Biochemist: The surface in question belongs to a bacterial protein with CBS domains. It is a patch of loops edged by strands and helices, where acidic side chains lie close to greasy ones, and a nanobody covers it. Both chains are numbered straight through from the first residue, not by an antibody scheme.
Target, the CBS domain-containing protein: MADPYRKESIMLTVSQLLTNKRTWNEGDFGSNRIERLHTISQACTTLDAARLMNEHRVGSLIVTDGFDDMCGIITERDILTRVIAEERSPIETPVSRVMTREVISCSSTTKLSAVRSMMKDKRIRHIPVIDDGSIVGIISIGDLNAANNADLSIEVKSMREYITQG
Starting nanobody, the first parent sequence: QVQLVESGGGLVQAGGSLRLSCAASGFTVSTYNMHWYRQAPGKEREWVAAIRSKNGETHYADSVKGRFTISRDNAKNTVYLQMNSLKPEDTAVYYCNVRLITPGGIFTQYWGQGTQVTVSA

Folding the sequences together gives this model.
């Protein structure tokens, strides 16, 4: 017989999280916010990057080339450390000069447990999702926590039904 | 190991044609978006063309549209760049590029060693 406490829940993958993330925006967390992918061309200026980060209230942007494929990531820290602290002109410095090129990433088939381990081990809060060299999303630590809370709620509900219904 | 080896470059007169090849190993070209870049002396490397993995959709830089064609041969695990109506400003080292996630979870770009194309007036 299926034990409601048995871990028969599917090992959730990144693709399931991204799908469920759209579903959850309306409900359990009190917010209708949809996390969107924010990108910038590598040829744009670091001033453009800073303005986009401010406008969208994000700390990083996915950097793309002329084909809209990811070629790097630029963060607020990159601008602070590699532009401002180096006394470079934000209006004259292209994103490509200061972006991070080797980006910790996962695929849509990566298991969420592996993503969580990557975030912990590398002390990062966001991981781009790359399929076939194309960016298809981004996962935050908050996304992982929301997925974990949903699983726990299902287990608690199942336990309550077992106890109360017999 | 991921490896990209370009070939087919050479000297050609303006108006001529060349076909570049990029032989890939360590991955399947049909599974990933593949790119061509070029770098002229004293200039930064610039994107030229791409072919998308799933639908074979192709894209080109404005400077080469209508003259260059990217294609692939999945049986040979090879990507091509057919360059027609060549101009002296096409003179550059041409590079093949792929982007993938290493087993350690690192998004990485891989480049070949390049092949020289020289277009004489």
């Amino acid at each position: 017989m299926a034990d409601p406490y048995r871990k028969e829940s599917i090992m959730l993958t990144v693709s399931q999280l991204l799908t469920n993330k759209r579903t959850w925006n309306e409900g359990d967390f009190g917010s209708n916010r949809i996390e969107r992918l924010h990108t910038i061309s590598q040829a744009c200026t670091t001033l453009d990057a800073a303005r986009l980060m401010n406008e969208h209230r994000v700390g990083s942007l996915i950097v793309t080339d002329g084909f809209d494929d990811m070629c790097g990531i630029i963060t607020e820290r990159d601008i602070l450390t590699r532009v401002i602290a180096e006394e470079r002109s934000p209006i004259e410095t292209p994103v490509s000069r200061v972006m991070t090129r080797e980006v910790i990433s996962c695929s849509s088939t990566t298991k969420l447990s592996a993503v969580r381990s990557m975030m912990k081990d590398k002390r990062i809060r966001h991981i781009p999702v790359i399929d076939d060299g194309s960016i298809v999303g981004i996962i935050s630590i908050g996304d992982l926590n929301a997925a974990n809370n949903a699983d726990l709620s299902i287990e608690v509900k199942s336990m309550r039904e077992y106890i109360t219904q017999g | 190991q991921v490896q990209l080896v370009e070939s087919g470059g050479g000297l050609v007169q303006a108006g001529g044609s060349l076909r570049l090849s990029c032989a890939a190993s360590g991955f399947t070209v049909s599974t990933y978006n593949m790119h061509w870049y070029r770098q002229a002396p004293g200039k930064e490397r610039e994107w030229v063309a791409a072919i998308r993995s799933k639908n074979g959709e192709t894209h080109y830089a404005d400077s080469v549209k209508g003259r260059f064609t990217i294609s692939r041969d999945n049986a040979k695990n090879t990507v091509y760049l057919q360059m027609n109506s060549l101009k002296p400003e096409d003179t550059a080292v041409y590079y093949c590029n792929v982007r993938l996630i290493t087993p350690g979870g690192i998004f990485t770009q891989y480049w070949g060693q390049g092949t020289q194309v020289t277009v004489s007036a």
How does the nanobody sit there?

Structural biologist: Everything said here about binding, like the structures themselves, is computed; none of it has been measured. In the model, the binder's CDR1 and CDR2 face target residues Phe67, Asp69, Asp132 and Ser134. Its CDR3 runs along target Met70, Cys71 and the loop from Glu102 to Cys106, and also reaches Ile130.

Biochemist: Take R52H+F107L. Binder Arg52, in CDR2, packs on target Phe67 and hydrogen-bonds to Ser134. Binder Phe107, in CDR3, packs on target Met70, Cys71, Val103 and Ile130, and pairs backbone to backbone with Val103. Does this double mutant favour binding or disfavour it?

Structural biologist: It disfavours it, with a large predicted loss. The model no longer settles on a trustworthy placement, so new contacts can't be read. Leucine is greasy but smaller than phenylalanine and may fill that pocket less well, though the pair doesn't show which mutation does the harm. The parent sequence stands.

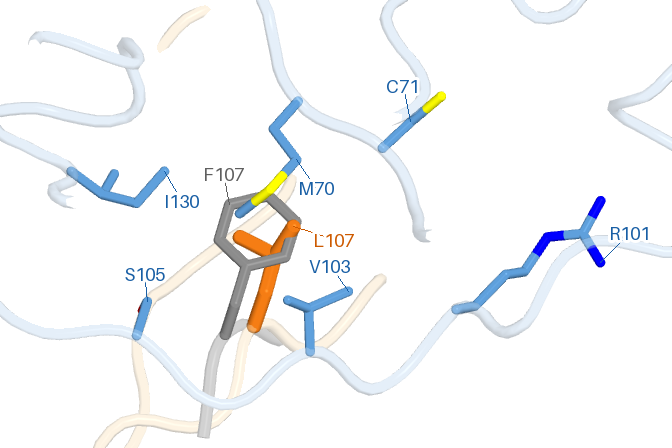
F107L beside target Met70, Cys71, Val103 and Ile130, with the old side chain gray, the new one orange and the target's residues blue. In every panel, a dashed line is a polar contact in that particular model; the discussion ignores those that don't recur across predictions.

Biochemist: Now F107Q alone, replacing the same Phe107 and its greasy contacts. Any binding benefit?

Structural biologist: None; it's a serious liability by prediction. Confidence in the pose collapses again. The likely reason is polarity: glutamine is a poor match for target Met70, Val103 and Ile130. The parent sequence is unchanged.

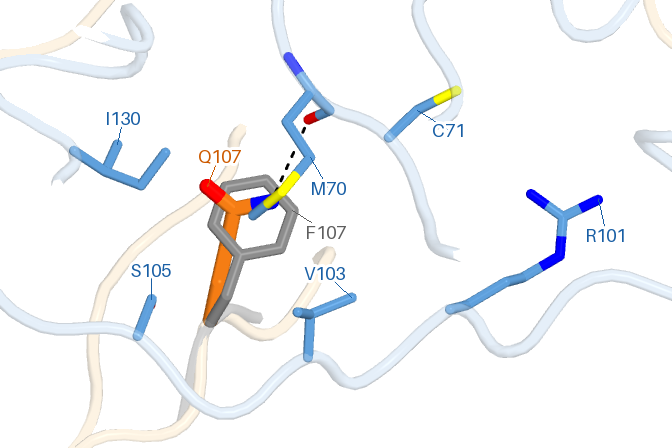
F107Q beside target Met70, Cys71, Val103 and Ile130.

Biochemist: Next is R99W+G105N+Q109K, all in CDR3. Binder Arg99 forms a salt bridge with target Asp65, packs on Cys71 and hydrogen-bonds to the backbone of Met70. Gly105 pairs backbone to backbone with target Ser105, and the Gln109 side chain bonds to the backbone of Cys71. Does this mutant bind less well than the parent sequence?

Structural biologist: Yes, far less well, according to the prediction. No dependable interface remains to inspect. Tryptophan puts a bulky, uncharged ring where arginine faced an acid, which may be part of the trouble, but three mutations came together and none can be singled out. The parent sequence stays.

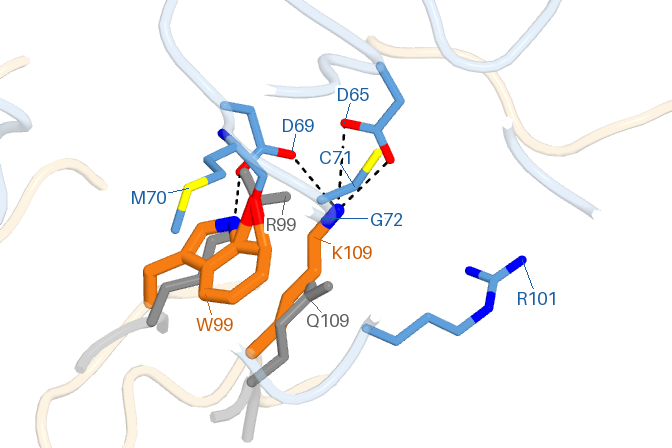
R99W and Q109K near target Asp65, Asp69, Met70 and Cys71.

Biochemist: R99F tests that position alone, removing the same Arg99 contacts with target Asp65, Met70 and Cys71. Does it make a better binder?

Structural biologist: No, a much worse one, as modelled. The pose is lost, so Phe99 has no contacts to report. My inference is that a greasy ring sits badly beside the acidic Asp65. Arg99 remains.

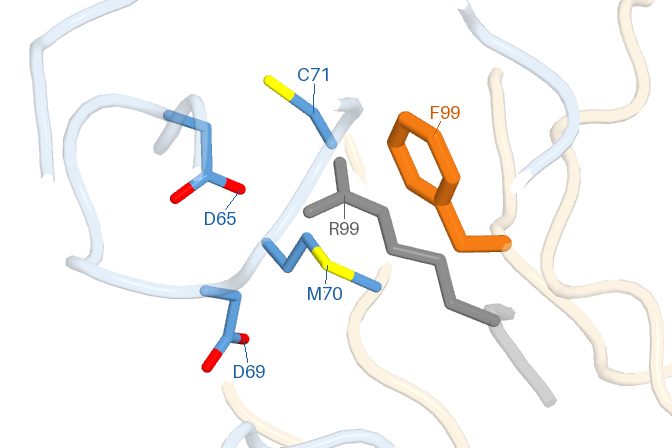
R99F near target Asp65, Asp69, Met70 and Cys71.

Biochemist: Consider T108R. Binder Thr108, late in CDR3, has no steady contact with the target. How would the mutation change the interaction?

Structural biologist: It is expected to strengthen it. Arg108 forms a salt bridge with target Glu102, and that pairing of opposite charges probably outweighs the loss of Asn33's packing on target Asp69. T108R is carried forward into the new parent sequence.

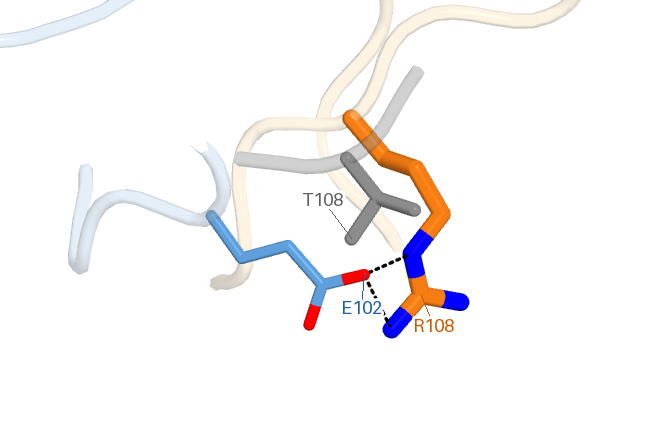
T108R facing target Glu102.

Biochemist: R52K+R108T changes CDR2 and undoes the mutation just adopted. In this parent, binder Arg52 packs on target Phe67, bonds to Ser134 and forms a salt bridge with Asp69, while Arg108 pairs with Glu102. Is the double mutant a favourable change?

Structural biologist: No, it is predicted to be unfavourable. Lys52 keeps only the packing on target Phe67, and Thr108 again touches nothing steadily. Binder His35 and Ala50 also lose their packing on Phe67. Losing the charge pair with Glu102 fits the result, but R52K may contribute too. The parent sequence keeps both arginines.

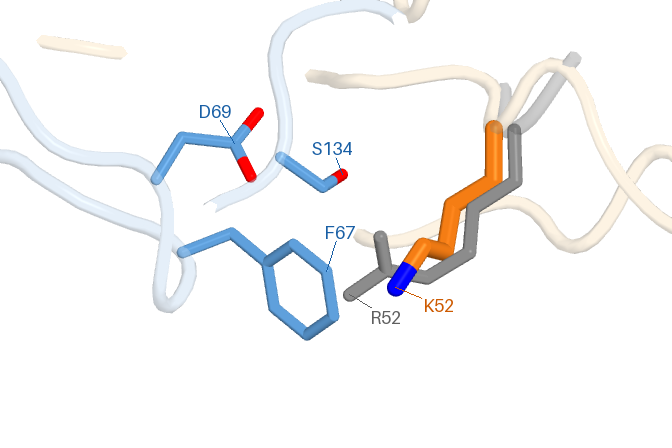
R52K near target Phe67, Asp69 and Ser134.

Biochemist: Back to position 99 with R99I. Arg99 now pairs with target Asp65, packs on Asp69 and bonds to the backbones of Asp69 and Met70. Does the mutation favour binding or disfavour it?

Structural biologist: It disfavours it strongly, by prediction. There is no reliable pose to examine. Isoleucine is greasy and uncharged, so it is probably ill suited to a spot beside two acids. The mutation is dropped.

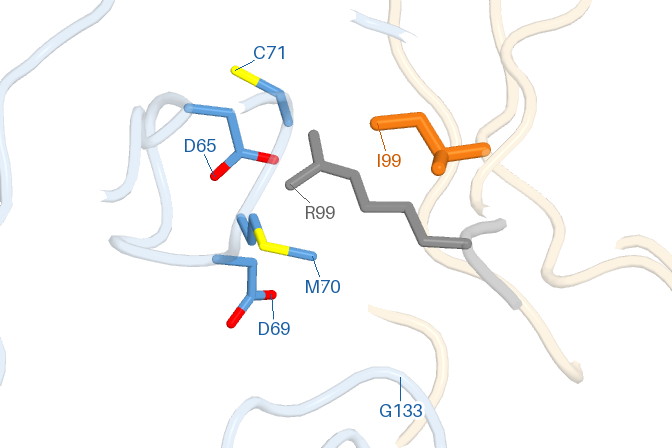
R99I near target Asp65, Asp69, Met70 and Cys71.

Biochemist: I101L+G105Y works further along CDR3. Binder Ile101 packs on target Ser105, Cys106 and Ile130; Gly105 offers only its backbone bond to Ser105. Any binding benefit?

Structural biologist: Yes, a predicted benefit. Leu101 keeps its contacts and adds target Ser107. Tyr105 keeps the backbone bond and packs on Thr110 and Met118. Elsewhere, Asn33 loses its backbone bond with Asp132, Arg52 its bond to Ser134, and Phe107 its packing on Cys71. The added packing may outweigh those losses, but the pair doesn't divide the credit. Both mutations join the parent sequence.

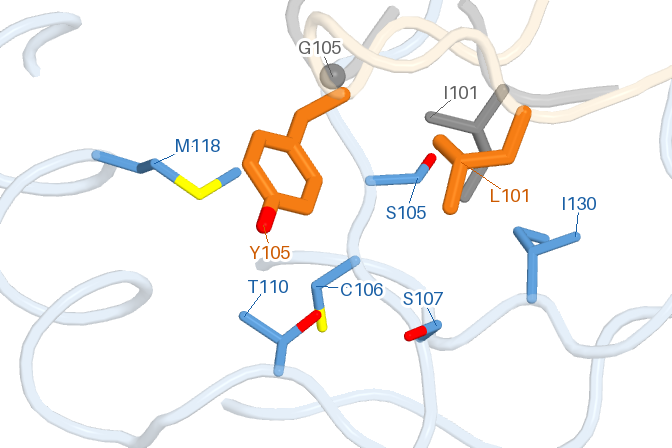
I101L and G105Y near target Ser105, Cys106, Ser107, Thr110, Met118 and Ile130.

Biochemist: L101D replaces that new leucine, which packs on target Ser105, Cys106, Ser107 and Ile130. Does this mutant bind less well than the parent sequence?

Structural biologist: Yes, less well, by prediction. Asp101 only grazes Ser105 and Ile130. Arg108 gains packing on Glu102, but Asn33 loses its bond to Ser134 and Tyr105 its packing on Thr110. A charged side chain is probably a poor substitute for a greasy one here. Leu101 stays.

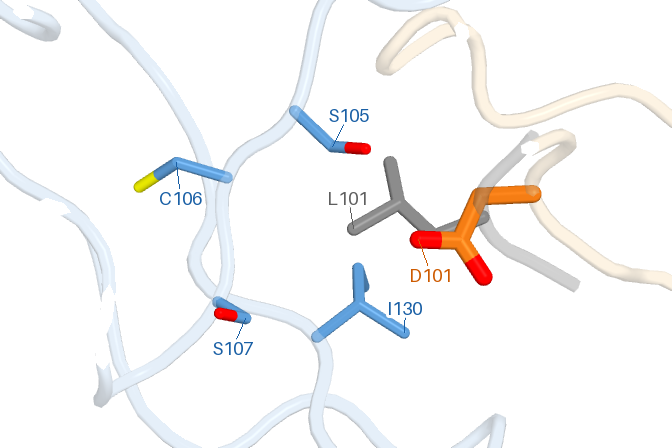
L101D near target Ser105, Cys106, Ser107 and Ile130.

Biochemist: Y32Q+Y105G+I106L is a triple mutant. Binder Tyr32, in CDR1, packs on target Asp132 and Gly133; Tyr105 packs on Thr110 and Met118 besides its backbone bond; Ile106 packs on Glu102 and Ile104. Does the combination make a better binder?

Structural biologist: No, the prediction is no real difference. Gln32 bonds to the backbone of target Gly133, Gly105 keeps only the backbone bond, and Leu106 keeps Ile104 but not Glu102. Arg52 regains its bond to Ser134, and Arg108 packs on Glu102. Gains and losses seem to balance. None of the three is adopted.

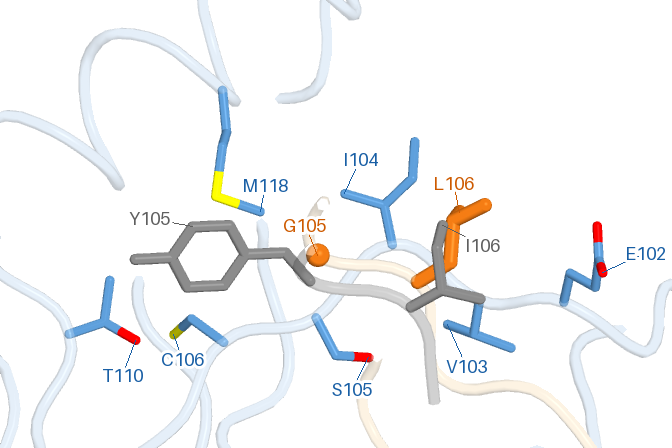
Y105G and I106L near target Glu102, Ile104, Ser105, Thr110 and Met118.

Biochemist: Y32R+A50M+Y105K replaces Tyr32 and Tyr105, with the contacts just described, and CDR2's Ala50, which packs on target Phe67. How would that change the interaction?

Structural biologist: It is expected to weaken it severely, with no confident placement left. Methionine is much larger than alanine and may crowd Phe67, but the trio hides which mutation matters. The parent sequence is kept.

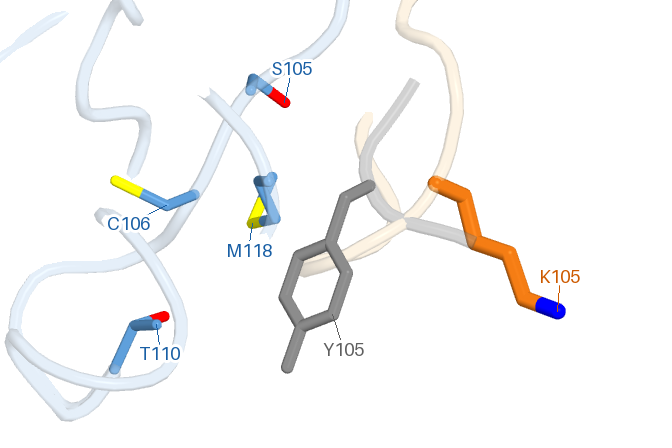
Y105K near target Ser105, Cys106, Thr110 and Met118.

Biochemist: N33R+Y105E+I106H touches CDR1 and CDR3. Binder Asn33 hydrogen-bonds to target Asp69 and Ser134; Tyr105 and Ile106 hold their packing as before. Is this a favourable change?

Structural biologist: No, it is very unfavourable in the prediction, and again the pose can't be trusted. Arginine may simply be too large for the place where asparagine makes its bonds, though the other two mutations could be to blame. All three are rejected.

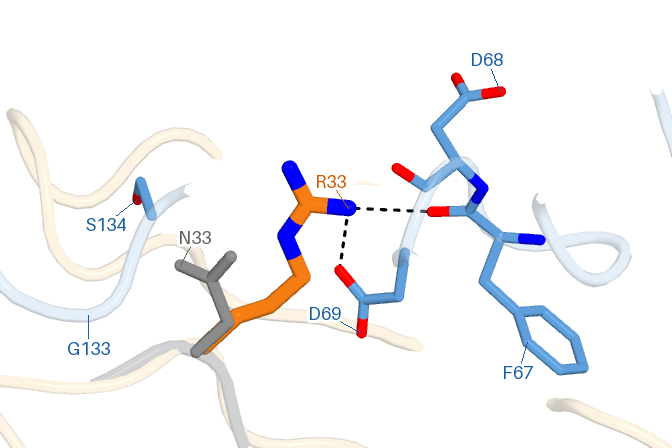
N33R near target Phe67, Asp69, Gly133 and Ser134.

Biochemist: T102D+Y105G pairs a CDR3 residue that has no steady target contact, Thr102, with Tyr105, which packs on target Thr110 and Met118. Does it favour binding or disfavour it?

Structural biologist: It disfavours it, by a plain predicted margin. Asp102 finds no steady contact either, Gly105 keeps the backbone bond to Ser105, and Arg99 loses its bond to the backbone of Met70. The contacts don't settle the cause, since Y105G was also part of the triple mutant that came out level. The parent sequence stays.

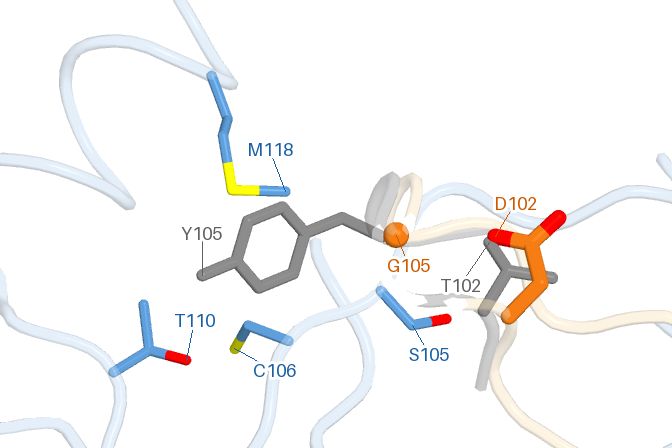
T102D and Y105G near target Ser105, Cys106, Thr110 and Met118.

Biochemist: S53D changes a CDR2 serine with no steady contact. Any binding benefit?

Structural biologist: No benefit, no harm, as predicted. Asp53 comes close to target Asp132, a like charge, but no existing contact is lost, and any repulsion appears too mild to matter. Ser53 is kept.

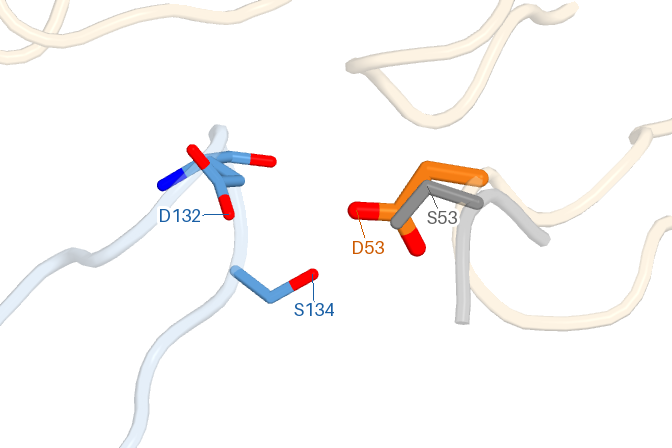
S53D near target Asp132 and Ser134.

Biochemist: R52I+R99D+L101F hits three contact positions. Binder Arg52 packs on target Phe67, Arg99 pairs with Asp65 and bonds to the backbone of Met70, and Leu101 packs from Ser105 to Ser107 and on Ile130. Does this mutant bind less well?

Structural biologist: Yes, far less well in the computation, with no usable pose. Asp99 would set a negative charge near the negative Asp65, a plausible source of repulsion, but the mutations can't be separated. The parent sequence is unchanged.

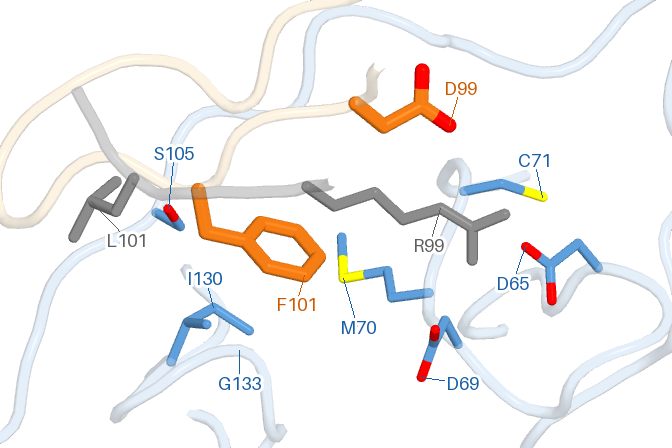
R99D and L101F near target Asp65, Asp69, Met70, Cys71, Ser105 and Ile130.

Biochemist: Y32Q+R99G+I106L removes the Arg99 side chain altogether, along with its Asp65 and Met70 contacts. It also replaces Tyr32, on target Asp132 and Gly133, and Ile106, on Glu102 and Ile104. Does it make a better binder?

Structural biologist: Yes, a better one, by prediction. Gln32 keeps Asp132 and bonds to the backbone of Gly133, Leu106 adds Val103 to its packing, and Gly99 makes only a fleeting contact with Gly133. Binder His35 now bonds to Asp65, Glu44 packs on Pro94, and Arg52 regains Ser134. In exchange, Tyr37 loses Asp65, Phe107 its packing on Val103, and Gln109 its bond to Cys71. Clearing the bulk at 99 may give His35 access to Asp65, but R99G was never tried alone. All three mutations enter the parent sequence.

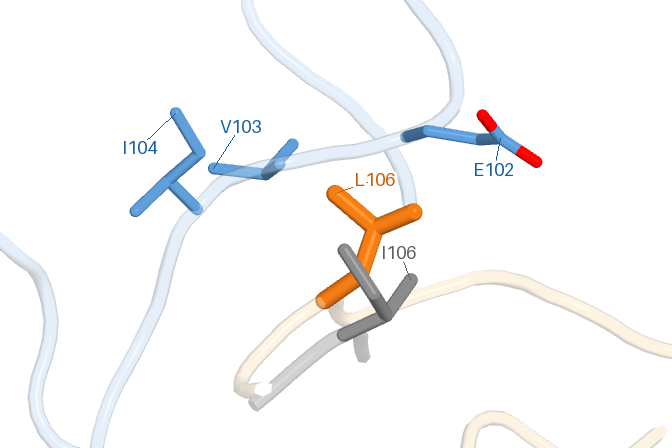
I106L near target Glu102, Val103 and Ile104.

Biochemist: Y105G on its own, then. Tyr105 packs on target Cys106, Thr110 and Met118 and holds the backbone bond to Ser105. How would the interaction change?

Structural biologist: It likely wouldn't. Gly105 keeps the backbone bond and loses the packing, which suggests the ring adds little in this parent. Tyr105 stays.

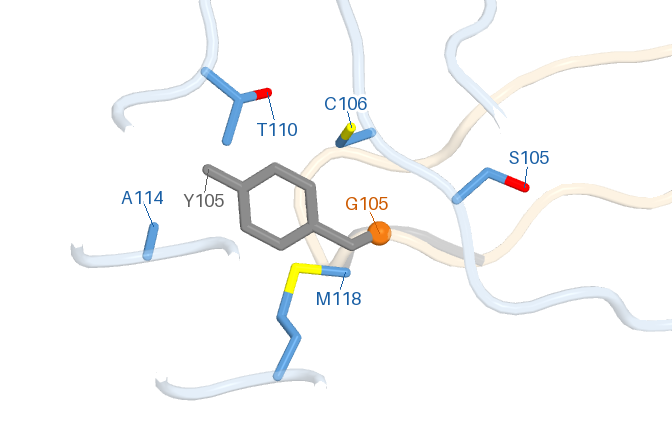
Y105G near target Ser105, Cys106, Thr110, Ala114 and Met118.

Biochemist: Which sequence comes out best overall?

Structural biologist: The parent sequence we now hold, with Y32Q, R99G, I101L, G105Y, I106L and T108R. It is predicted to be far better than the start.
Best design: QVQLVESGGGLVQAGGSLRLSCAASGFTVSTQNMHWYRQAPGKEREWVAAIRSKNGETHYADSVKGRFTISRDNAKNTVYLQMNSLKPEDTAVYYCNVGLLTPGYLFRQYWGQGTQVTVSA

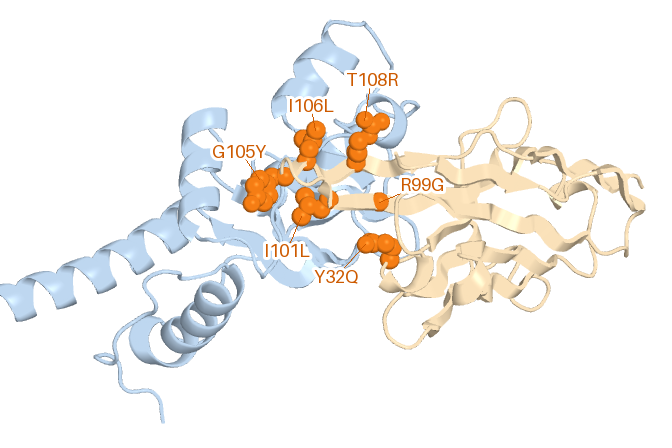
The whole final complex, with the target pale blue, the binder pale orange and the side chains that differ from the start as orange spheres.

Biochemist: So what does this target want from a binder?

Structural biologist: The predictions favor a greasy CDR3 anchored by an aromatic at 107, against target Met70 and Ile130. Gln there fails alone, and Leu fails in a pair. Position 101 wants a greasy side chain such as Leu or Ile; Asp weakens it. Position 108 wants a positive charge for Glu102, the clearest single gain.

At 99, near Asp65, avoid Phe and Ile. Arg serves the earlier parents, and Gly appears in the best design, though only as part of a group. At 105 the backbone bond to Ser105 seems to matter more than the side chain: Gly and Tyr come out level, while Asn, Lys and Glu appear only in failed groups.

In CDR1 and CDR2, keeping Asn33, Ala50 and Arg52 is the cautious choice for Asp69, Phe67 and Ser134, since their replacements were tried only in combinations that lost. Position 32 accepts Tyr or Gln, and 106 accepts Ile or Leu. Above all, avoid putting polar side chains into the greasy pocket, or greasy bulk beside the acids.